# Mutating a helical minibinder against an acidic face of an ADF-H domain

A lone alanine sits among the aspartates and glutamates of this site, a small nonpolar spot on a strongly acidic surface. The target is an ADF-H domain-containing protein from Autobranchia, possibly just one domain of it, and the binder is an 83-residue minibinder.

Target sequence: MAQNVQVCEVPQEVVDKLKKFRFRKEKNIAAIMLKVEKKTMKIIIEEEFDDCTIDELQAELPASQPRYLVISYVRHHDDGRVSYPLCFVFSSPVGCHPEQQMMYAGSVLCLIQTLGLTKTFDIRNPEEFDEEWLLQQLGKV

Starting binder: SKKRRRIRRLYVVIARIQSKARRGEASEKELARAERLRRLLAKKILKLLGKEDPEKAKEVARRLMEAKSLEEVVEILRELLSQ

Here is the predicted structure of the unmutated complex.
């Protein structure tokens, strides 16, 4: 590696979990919160939310630590269609320890590519993460 | 416990909004969010505590749903989390 920051490993357990999560049959909002475990330099599943709201997910985001959030959202389109987009949110709050910011930022592209995620978004403040914001982001894609 | 940590995180958000409301600084959007979180917490408390203490979980959920103010919601949760 040409830099001091290591790219964190995405364990097969996380890959397998996301594969099952992508094809879940439940018609509600669900999410997986991922964090970097510094001792092992691995991305781990911190918590799973099998039935939640965007308001709940916002409250779960740390104010001063980075996190990755994978959301199976329920989107109602104007034509009556319902879709279940798999959304990725990288929360990198202002004021995080620089080492944590670098570890998460250095790993995010590898993570997105490994998990096959396409609807990817960034936030710098957990308070900006709400349902209105998410719908606006999804409307751009 | 992880169950109490989840309840505590929602409590912190509601308490912050209540503090802003007391100062006249809470927006309509923030007040609406506090109301949605109150209903969510009532549901979550039933799910999280119902196995260990079903009567306590039902009572706290009822109090949360019947609360008349954000101050009352904060008091209910503070009491729960202090136990």
């Amino acid at each position: 590696m040409a830099q001091n920051v290591q790219v964190c490993e995405v364990p097969q357990e996380v890959v397998d979990k996301l594969k099952k999560f992508r094809f879940r049959k439940e018609k509600n909002i669900a999410a997986i919160m991922l964090k970097v475990e510094k001792k092992t330099m691995k991305i781990i599943i911190e918590e799973e939310f099998d039935d939640c709201t965007i308001d709940e997910l916002q409250a779960e985001l740390p104010a001063s630590q980075p996190r990755y959030l994978v959301i199976s959202y329920v989107r109602h389109h104007d034509d009556g269609r319902v879709s279940y987009p798999l959304c990725f949110v990288f929360s990198s709050p202002v004021g995080c320890h620089p080492e944590q910011q670098m570890m998460y930022a250095g790993s995010v592209l590898c993570l997105i590519q490994t998990l096959g995620l396409t609807k990817t978004f960034d936030i710098r403040n957990p308070e900006e993460f709400d349902e209105e914001w998410l719908l606006q982001q999804l409307g751009k894609v | 416990s992880k169950k109490r940590r989840r309840i505590r995180r929602l409590y912190v958000v509601i308490a912050r909004i209540q503090s802003k409301a007391r100062r006249g600084e809470a927006s309509e959007k923030e007040l609406a969010r506090a109301e949605r979180l109150r209903r969510l917490l009532a549901k979550k408390i039933l799910k999280l505590l119902g196995k260990e203490d079903p009567e306590k979980a039902k009572e706290v959920a009822r109090r949360l749903m019947e609360a008349k103010s954000l101050e009352e919601v904060v008091e209910i949760l503070r009491e729960l989390l202090s136990q």

All structures were modelled, and each mutation's effect was inferred from how the predicted interface was rated, not from experiment.

That alanine, the target's Ala59, shares a short helix with Asp55, Glu56, Gln58 and Glu60. Nearby lie a strand bearing Glu47 and Phe49, a loop from Asp50 to Thr53, and an acidic patch around Glu127 and Asp130. The binder met this surface with its first two helices, largely through arginines and lysines. Each variant was made from, and compared with, the best design up to that point, called the reference.

## p.Lys2Gln/p.Arg33Phe

Lys2, in the binder's first helix, only grazed the target's Glu46. Arg33, in the second, formed a salt bridge with the target's Asp55 and hydrogen-bonded to its backbone and to Gln58. The pair of mutations was predicted to strengthen binding greatly, and the variant became the reference.

Gln2 hydrogen-bonded to the target's Glu47, while Phe33 lay across Asp55, Gln58 and Ala59. The binder's Arg9 traded its salt bridge with Glu60 for hydrogen bonds to the backbone of Ala59 and Leu61. The ring plausibly covered the helix's nonpolar atoms well, though this variant could not separate the two mutations.

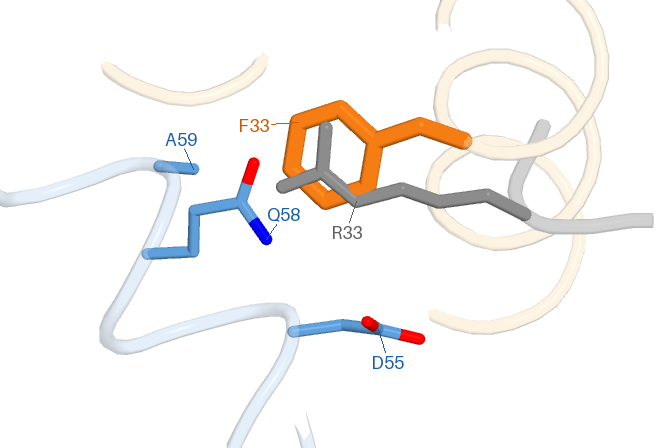
Binder mutation p.Arg33Phe, with the old side chain in gray, the new one in orange, and the target's Asp55, Gln58 and Ala59 in blue. Each close-up shows one of several predicted models, with close polar atoms joined by dashes; some don't hold up in repeat predictions, and the text doesn't count them.

## p.Gln2Glu/p.Arg5His

The binder's Gln2 hydrogen-bonded to the target's Glu47, and Arg5, a turn along, paired with Glu47 and Glu60. This variant ranked far worse and was dropped. It could not be placed reliably on the target. Adding an acid near Glu47 while swapping arginine for a shorter, mostly neutral histidine probably spoiled the charge match.

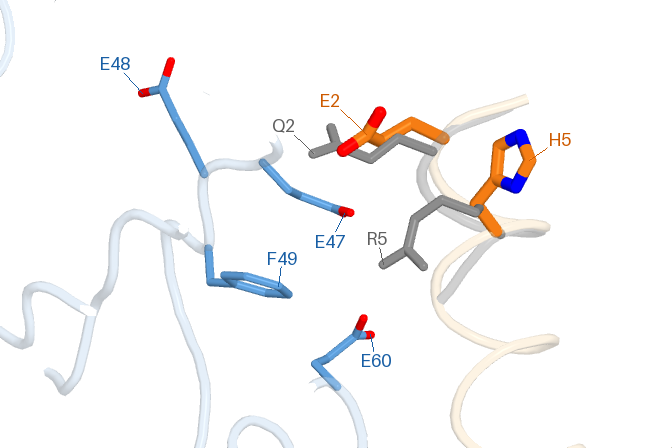
Mutations p.Gln2Glu/p.Arg5His laid onto the reference pose, beside the target's Glu47, Glu48, Phe49 and Glu60.

## p.Phe33Leu

The binder's Phe33 covered the target's Asp55, Gln58 and Ala59. Leucine was expected to reduce affinity sharply, so phenylalanine stayed. No dependable binding pose emerged, suggesting that a smaller, branched hydrophobe could not replace the ring's broad face.

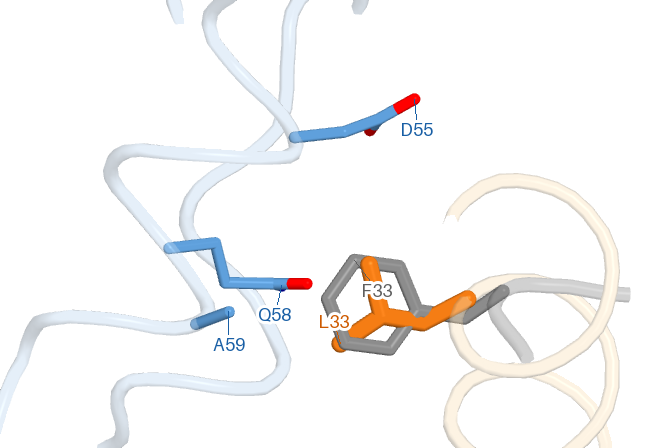
Mutation p.Phe33Leu beside the target's Asp55, Gln58 and Ala59.

## p.Lys44Arg

Lys44, in the binder's second helix, paired with the target's Glu56 and hydrogen-bonded to the backbone of Asp51. Arginine was computed to be favorable and entered the reference.

Arg44 formed salt bridges with both acids and rested against Glu56. The binder's Arg6 also shifted from the target's Glu47 toward Asp51 and Glu56. A wide guanidinium group probably spanned the neighboring carboxylates better than lysine's single amine.

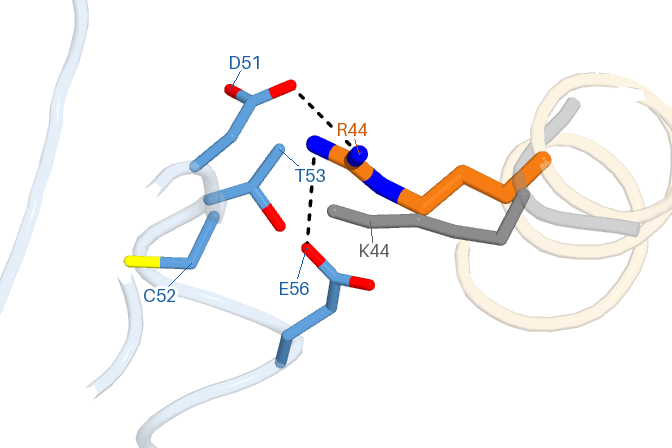
Mutation p.Lys44Arg with the target's Asp51, Cys52, Thr53 and Glu56.

## p.Phe33Tyr

This mutation added a hydroxyl to the binder ring lying over the target's Asp55, Gln58 and Ala59. It was predicted to weaken binding substantially and was not kept.

Tyr33 hydrogen-bonded to the target's Gln58 and the backbone of Ala59, but the binder's Gln2 and Arg9 lost contacts elsewhere. Accommodating the hydroxyl may have nudged the whole binder out of position.

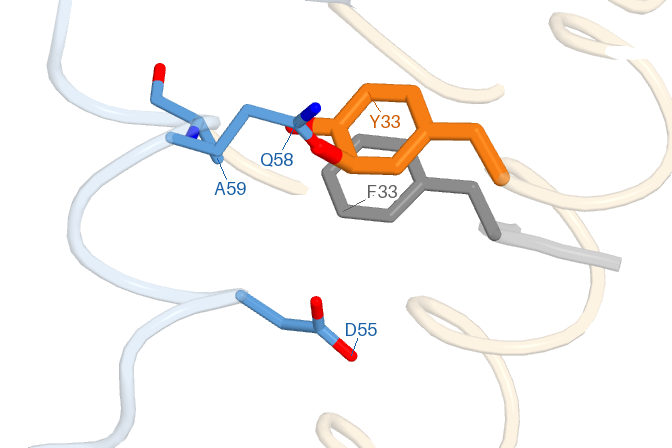
Mutation p.Phe33Tyr against the target's Asp55, Gln58 and Ala59.

## p.Arg22Glu

Arg22, in the binder's first helix, had no lasting contact with the target. Reversing its charge left the ranking essentially unchanged, and the reference stood. Glu22 found no partner either, so this position seemed too remote for its charge to matter.

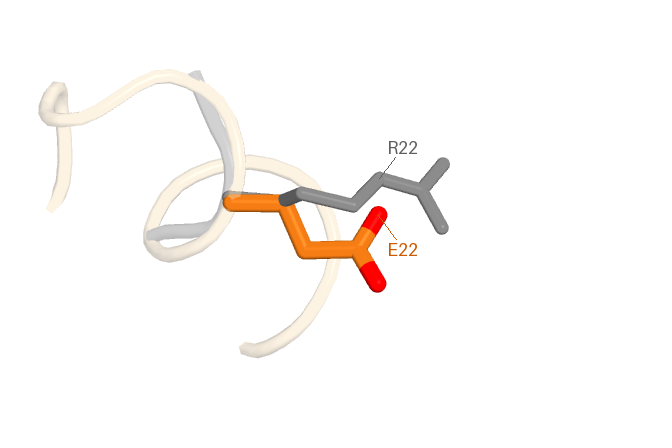
Mutation p.Arg22Glu, with no target residue near enough to draw.

## p.Arg6Leu

The binder's Arg6 leaned on the target's Phe49, hydrogen-bonded to the backbone of Asp51 and paired with Glu56. With leucine there, the variant ranked much worse and was set aside.

Leu6 touched only Glu56, and the binder's Leu40 and Lys47 lost their contacts with the target's loop. Arginine had apparently done two jobs, offering a long side chain to the aromatic ring and a charged tip to the polar groups.

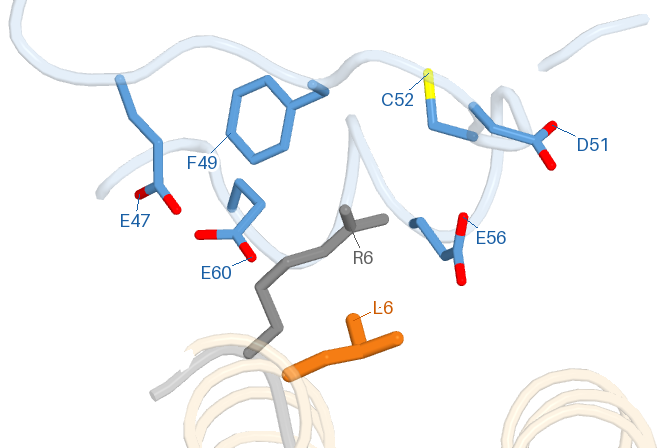
Mutation p.Arg6Leu among target residues including Phe49, Asp51 and Glu56.

## p.Glu30Gln/p.Phe33Tyr/p.Lys47Arg

Along the binder's second helix, Glu30 sat near the like-charged target residue Glu127, Phe33 covered Asp55, Gln58 and Ala59, and Lys47 paired with Asp51. The combination was computed to be strongly unfavorable and was discarded.

Gln30 hydrogen-bonded to the target's Glu127, Arg47 kept the salt bridge, and Tyr33 bonded to the backbone of Asp55 and Ala59. The binder's Gln2 again lost contacts. Tyrosine, already costly alone, was the likeliest cause and may have masked any benefit from the others.

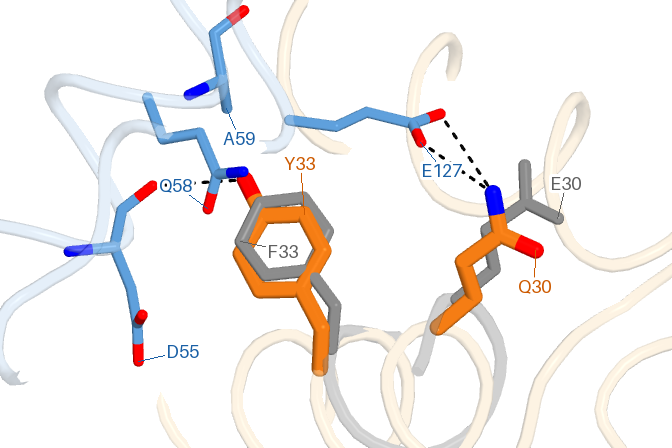
Mutations p.Glu30Gln/p.Phe33Tyr with the target's Asp55, Gln58, Ala59 and Glu127.

## p.Arg44Glu

The binder's Arg44 bridged the target's Asp51 and Glu56. A large drop in affinity was expected with glutamate, and arginine was retained. Glu44 made no persistent contact, presumably repelled by the acids that lysine and arginine had engaged.

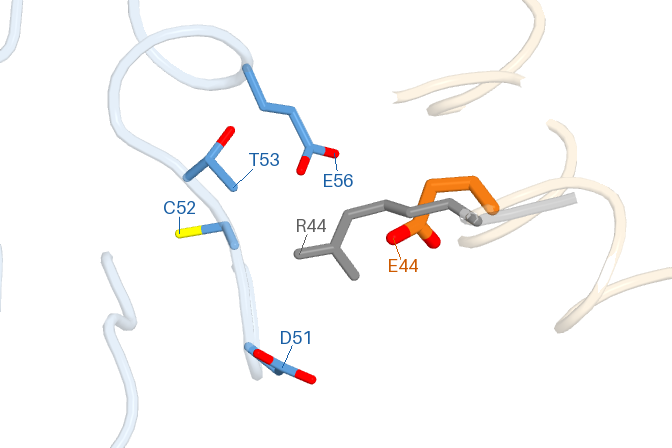
Mutation p.Arg44Glu near the target's Asp51, Cys52, Thr53 and Glu56.

## p.Lys29Phe

Lys29, in the binder's second helix, paired with the target's Asp130 and hydrogen-bonded to the backbone of Glu127. Phenylalanine was predicted to weaken binding markedly and went no further. The ring never settled against the target, probably because this polar patch offered it little to cover and it could replace neither interaction.

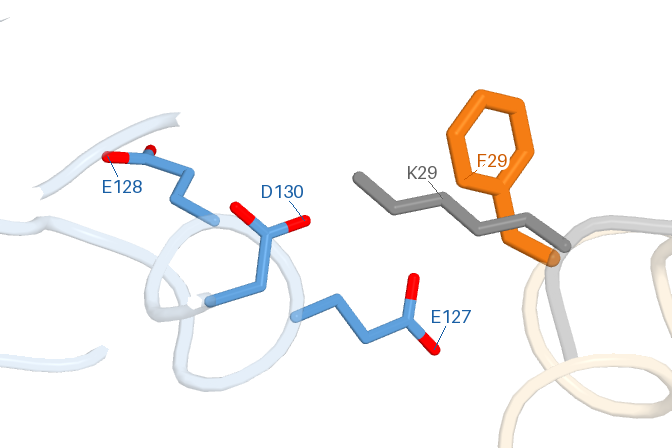
Mutation p.Lys29Phe near the target's Glu127, Glu128 and Asp130.

## p.Arg5Ala/p.Gln18Val/p.Phe33Arg

The binder's Arg5 paired with the target's Glu47 and Glu60, Gln18 had no regular partner, and Phe33 lay on the helix around Ala59. The variant ranked far below the reference, which stayed in place. Its position on the target was uncertain. Losing both the salt bridges and the ring was a plausible cause, but their shares could not be told apart.

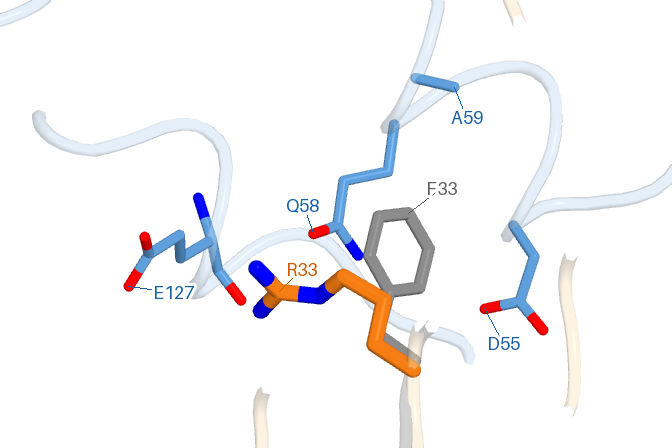
Mutation p.Phe33Arg laid onto the reference pose, with the target's Asp55, Gln58, Ala59 and Glu127.

## p.Arg16Glu

Arg16, in the binder's first helix, did not consistently reach the target. Glutamate was computed to be about neutral and was not adopted. It too stayed clear of the target, suggesting that positive charge counted mainly where it met an acid directly.

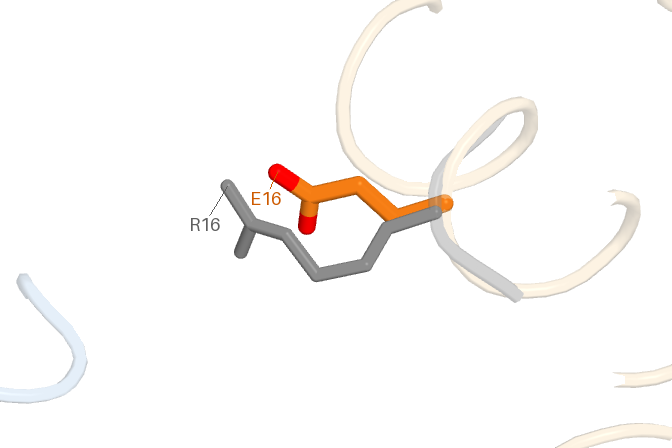
Mutation p.Arg16Glu, with no target residue within drawing range.

## p.Ser19Glu/p.Leu40Gly/p.Lys47Ser

The binder's Ser19 made no steady contact, Leu40 rested on the target's Thr53 and Glu56, and Lys47 paired with Asp51. Together the mutations were expected to enhance affinity, and all three passed into the reference.

Neither Glu19 nor Gly40 engaged the target, and Ser47 only brushed Asp51. The binder's Leu37 gained contact with Glu56, while Lys29 lost its salt bridge to Asp130. These contacts did not readily explain the gain. Less bulk might have let the helix settle closer, but no mutation was tested alone.

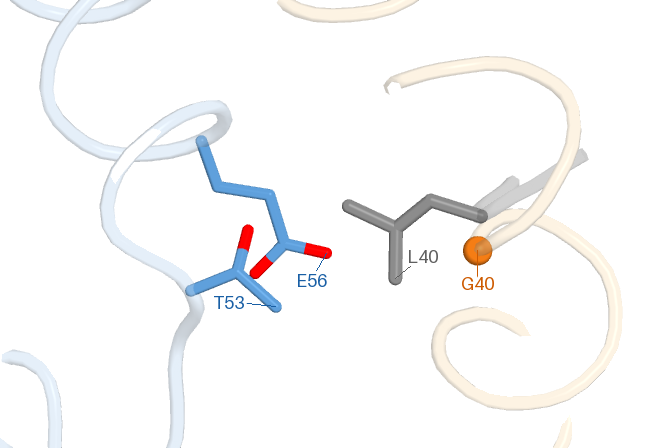
Mutation p.Leu40Gly beside the target's Thr53 and Glu56.

## p.Arg9Lys/p.Glu30Leu/p.Phe33Val

The binder's Arg9 lay along the target's Ala59 and Glu60 and hydrogen-bonded to the Ala59 backbone. Glu30 was near the target's Glu127, and Phe33 covered Asp55, Gln58 and Ala59. Predicted binding weakened severely, so the reference was kept. No trustworthy pose was found. The earlier leucine result made valine at position 33 a suspect, without clearing the other mutations.

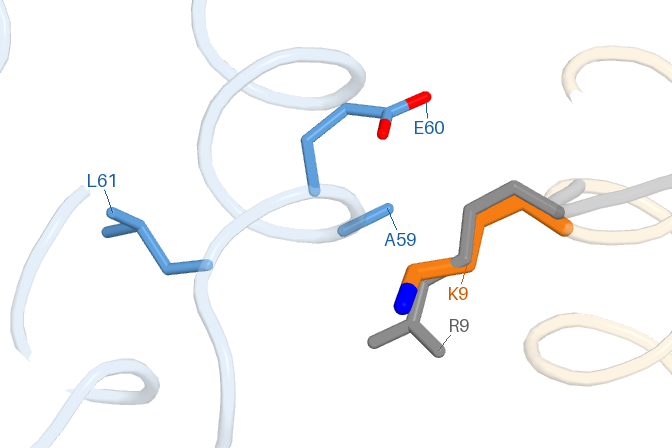
Mutation p.Arg9Lys with the target's Ala59, Glu60 and Leu61.

## p.Leu37Lys

Leu37, a turn from Phe33 in the binder, nestled against the target's Asp55 and Glu56. Lysine proved highly unfavorable in the computation and was rejected. The binder no longer docked convincingly. Despite the surrounding acids, this spot seemed to need close nonpolar contact more than another charge.

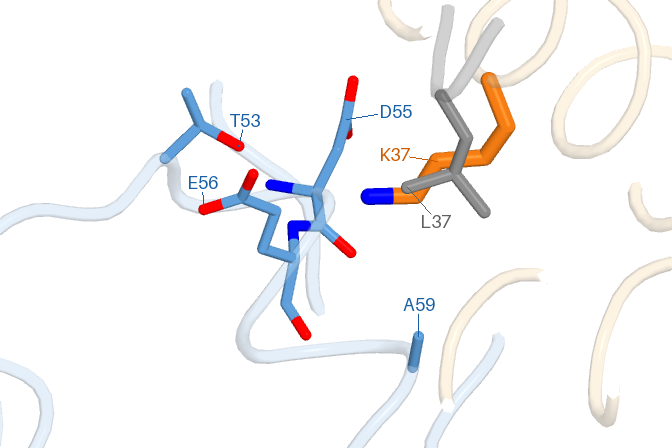
Mutation p.Leu37Lys facing the target's Thr53, Asp55, Glu56 and Ala59.

## p.Phe33Arg

This mutation put the starting residue back in place of the binder ring covering the target's Asp55, Gln58 and Ala59. It ranked far worse, and Phe33 remained.

Arg33 recovered its salt bridge and hydrogen bonds with Asp55 and Gln58, but neither it nor the binder's Arg9 now engaged Ala59. Covering that alanine was apparently worth more than the polar bonds, which supported a major role for Phe33 in the first gain.

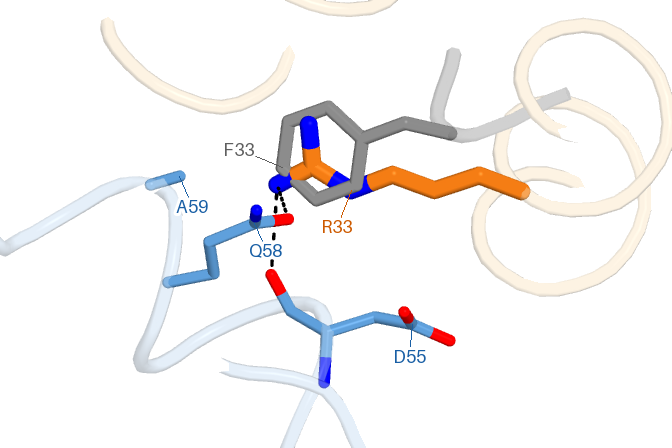
Mutation p.Phe33Arg with the target's Asp55, Gln58 and Ala59.

## p.Leu37Met

Here methionine replaced the binder leucine wedged against the target's Asp55 and Glu56. It was expected to reduce affinity considerably and was not carried forward.

Met37 touched Asp55 alone, and the binder's Arg36 and Arg44 lost some close contact. With lysine also disfavored, leucine's compact, branched shape appeared to matter beyond its hydrophobicity.

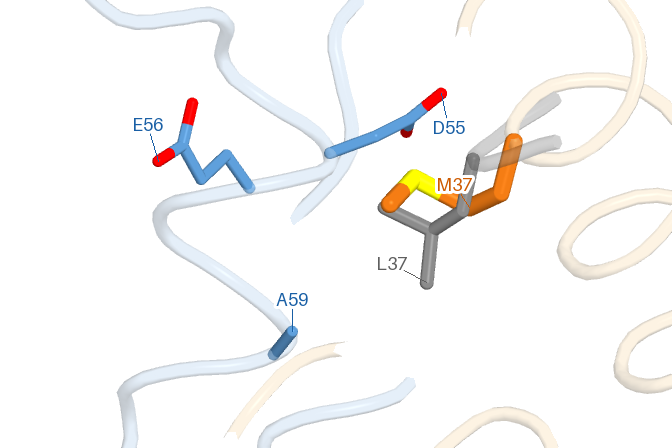
Mutation p.Leu37Met beside the target's Asp55, Glu56 and Ala59.

## p.Gln2Leu/p.Arg9Ile/p.Leu10Phe

In the binder's first helix, Gln2 rested on the target's Glu47, Arg9 lay along Ala59 and Glu60 with a backbone hydrogen bond, and Leu10 skimmed Glu56 and Ala59. The variant ranked worse and left the reference unchanged.

Leu2 scarcely reached Glu47, Ile9 kept contact with Ala59 and Glu60 without the hydrogen bond, and Phe10 leaned on Glu56. The added nonpolar surface probably did not repay those losses.

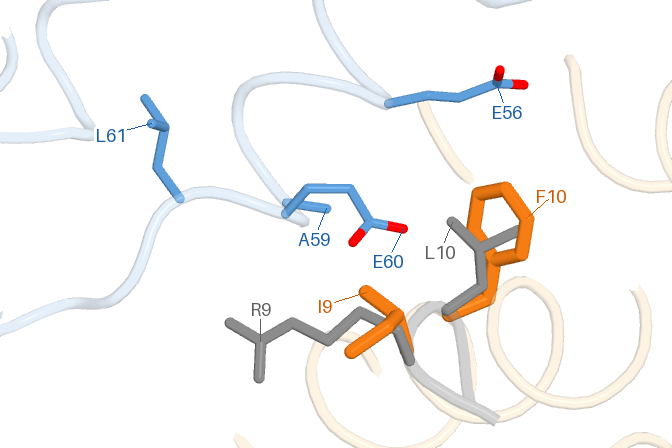
Mutations p.Arg9Ile/p.Leu10Phe with the target's Glu56, Ala59, Glu60 and Leu61.

## The best design and what the target favors

The best design carried p.Lys2Gln/p.Ser19Glu/p.Arg33Phe/p.Leu40Gly/p.Lys44Arg/p.Lys47Ser. It ranked far better than the start, and its interface was predicted with confidence.

Final binder: SQKRRRIRRLYVVIARIQEKARRGEASEKELAFAERLRRGLAKRILSLLGKEDPEKAKEVARRLMEAKSLEEVVEILRELLSQ

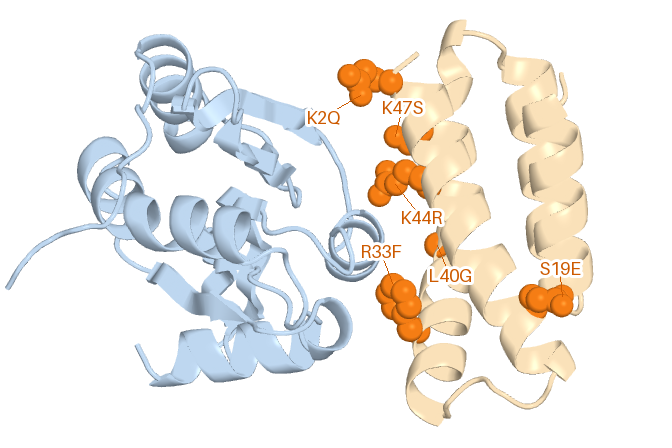
The final complex, with the target in pale blue, the binder in pale orange and side chains differing from the start as orange spheres.

The predictions favored a closely fitted nonpolar center on the target's short helix: binder Phe33 over Asp55, Gln58 and Ala59, and Leu37 against Asp55 and Glu56. Around it they favored basic side chains with direct partners, namely binder Arg6 and Arg44 at the target's Asp51 and Glu56, and Lys29 near Glu127. Binder Gln2, Arg5 and Arg9 also looked worth keeping, though they were changed only in combinations. Val13 and Arg36 contributed contacts but went untested.

Binder positions 16 and 22 tolerated charge reversal, and the contacts at 40 and 47 were dispensable in the combination tried. The predictions argued against leucine, tyrosine or arginine at 33, lysine or methionine at 37, an acid at 44, and hydrophobes at 6 or 29. Even on so acidic a target, they favored shape at the center and positive charge around it.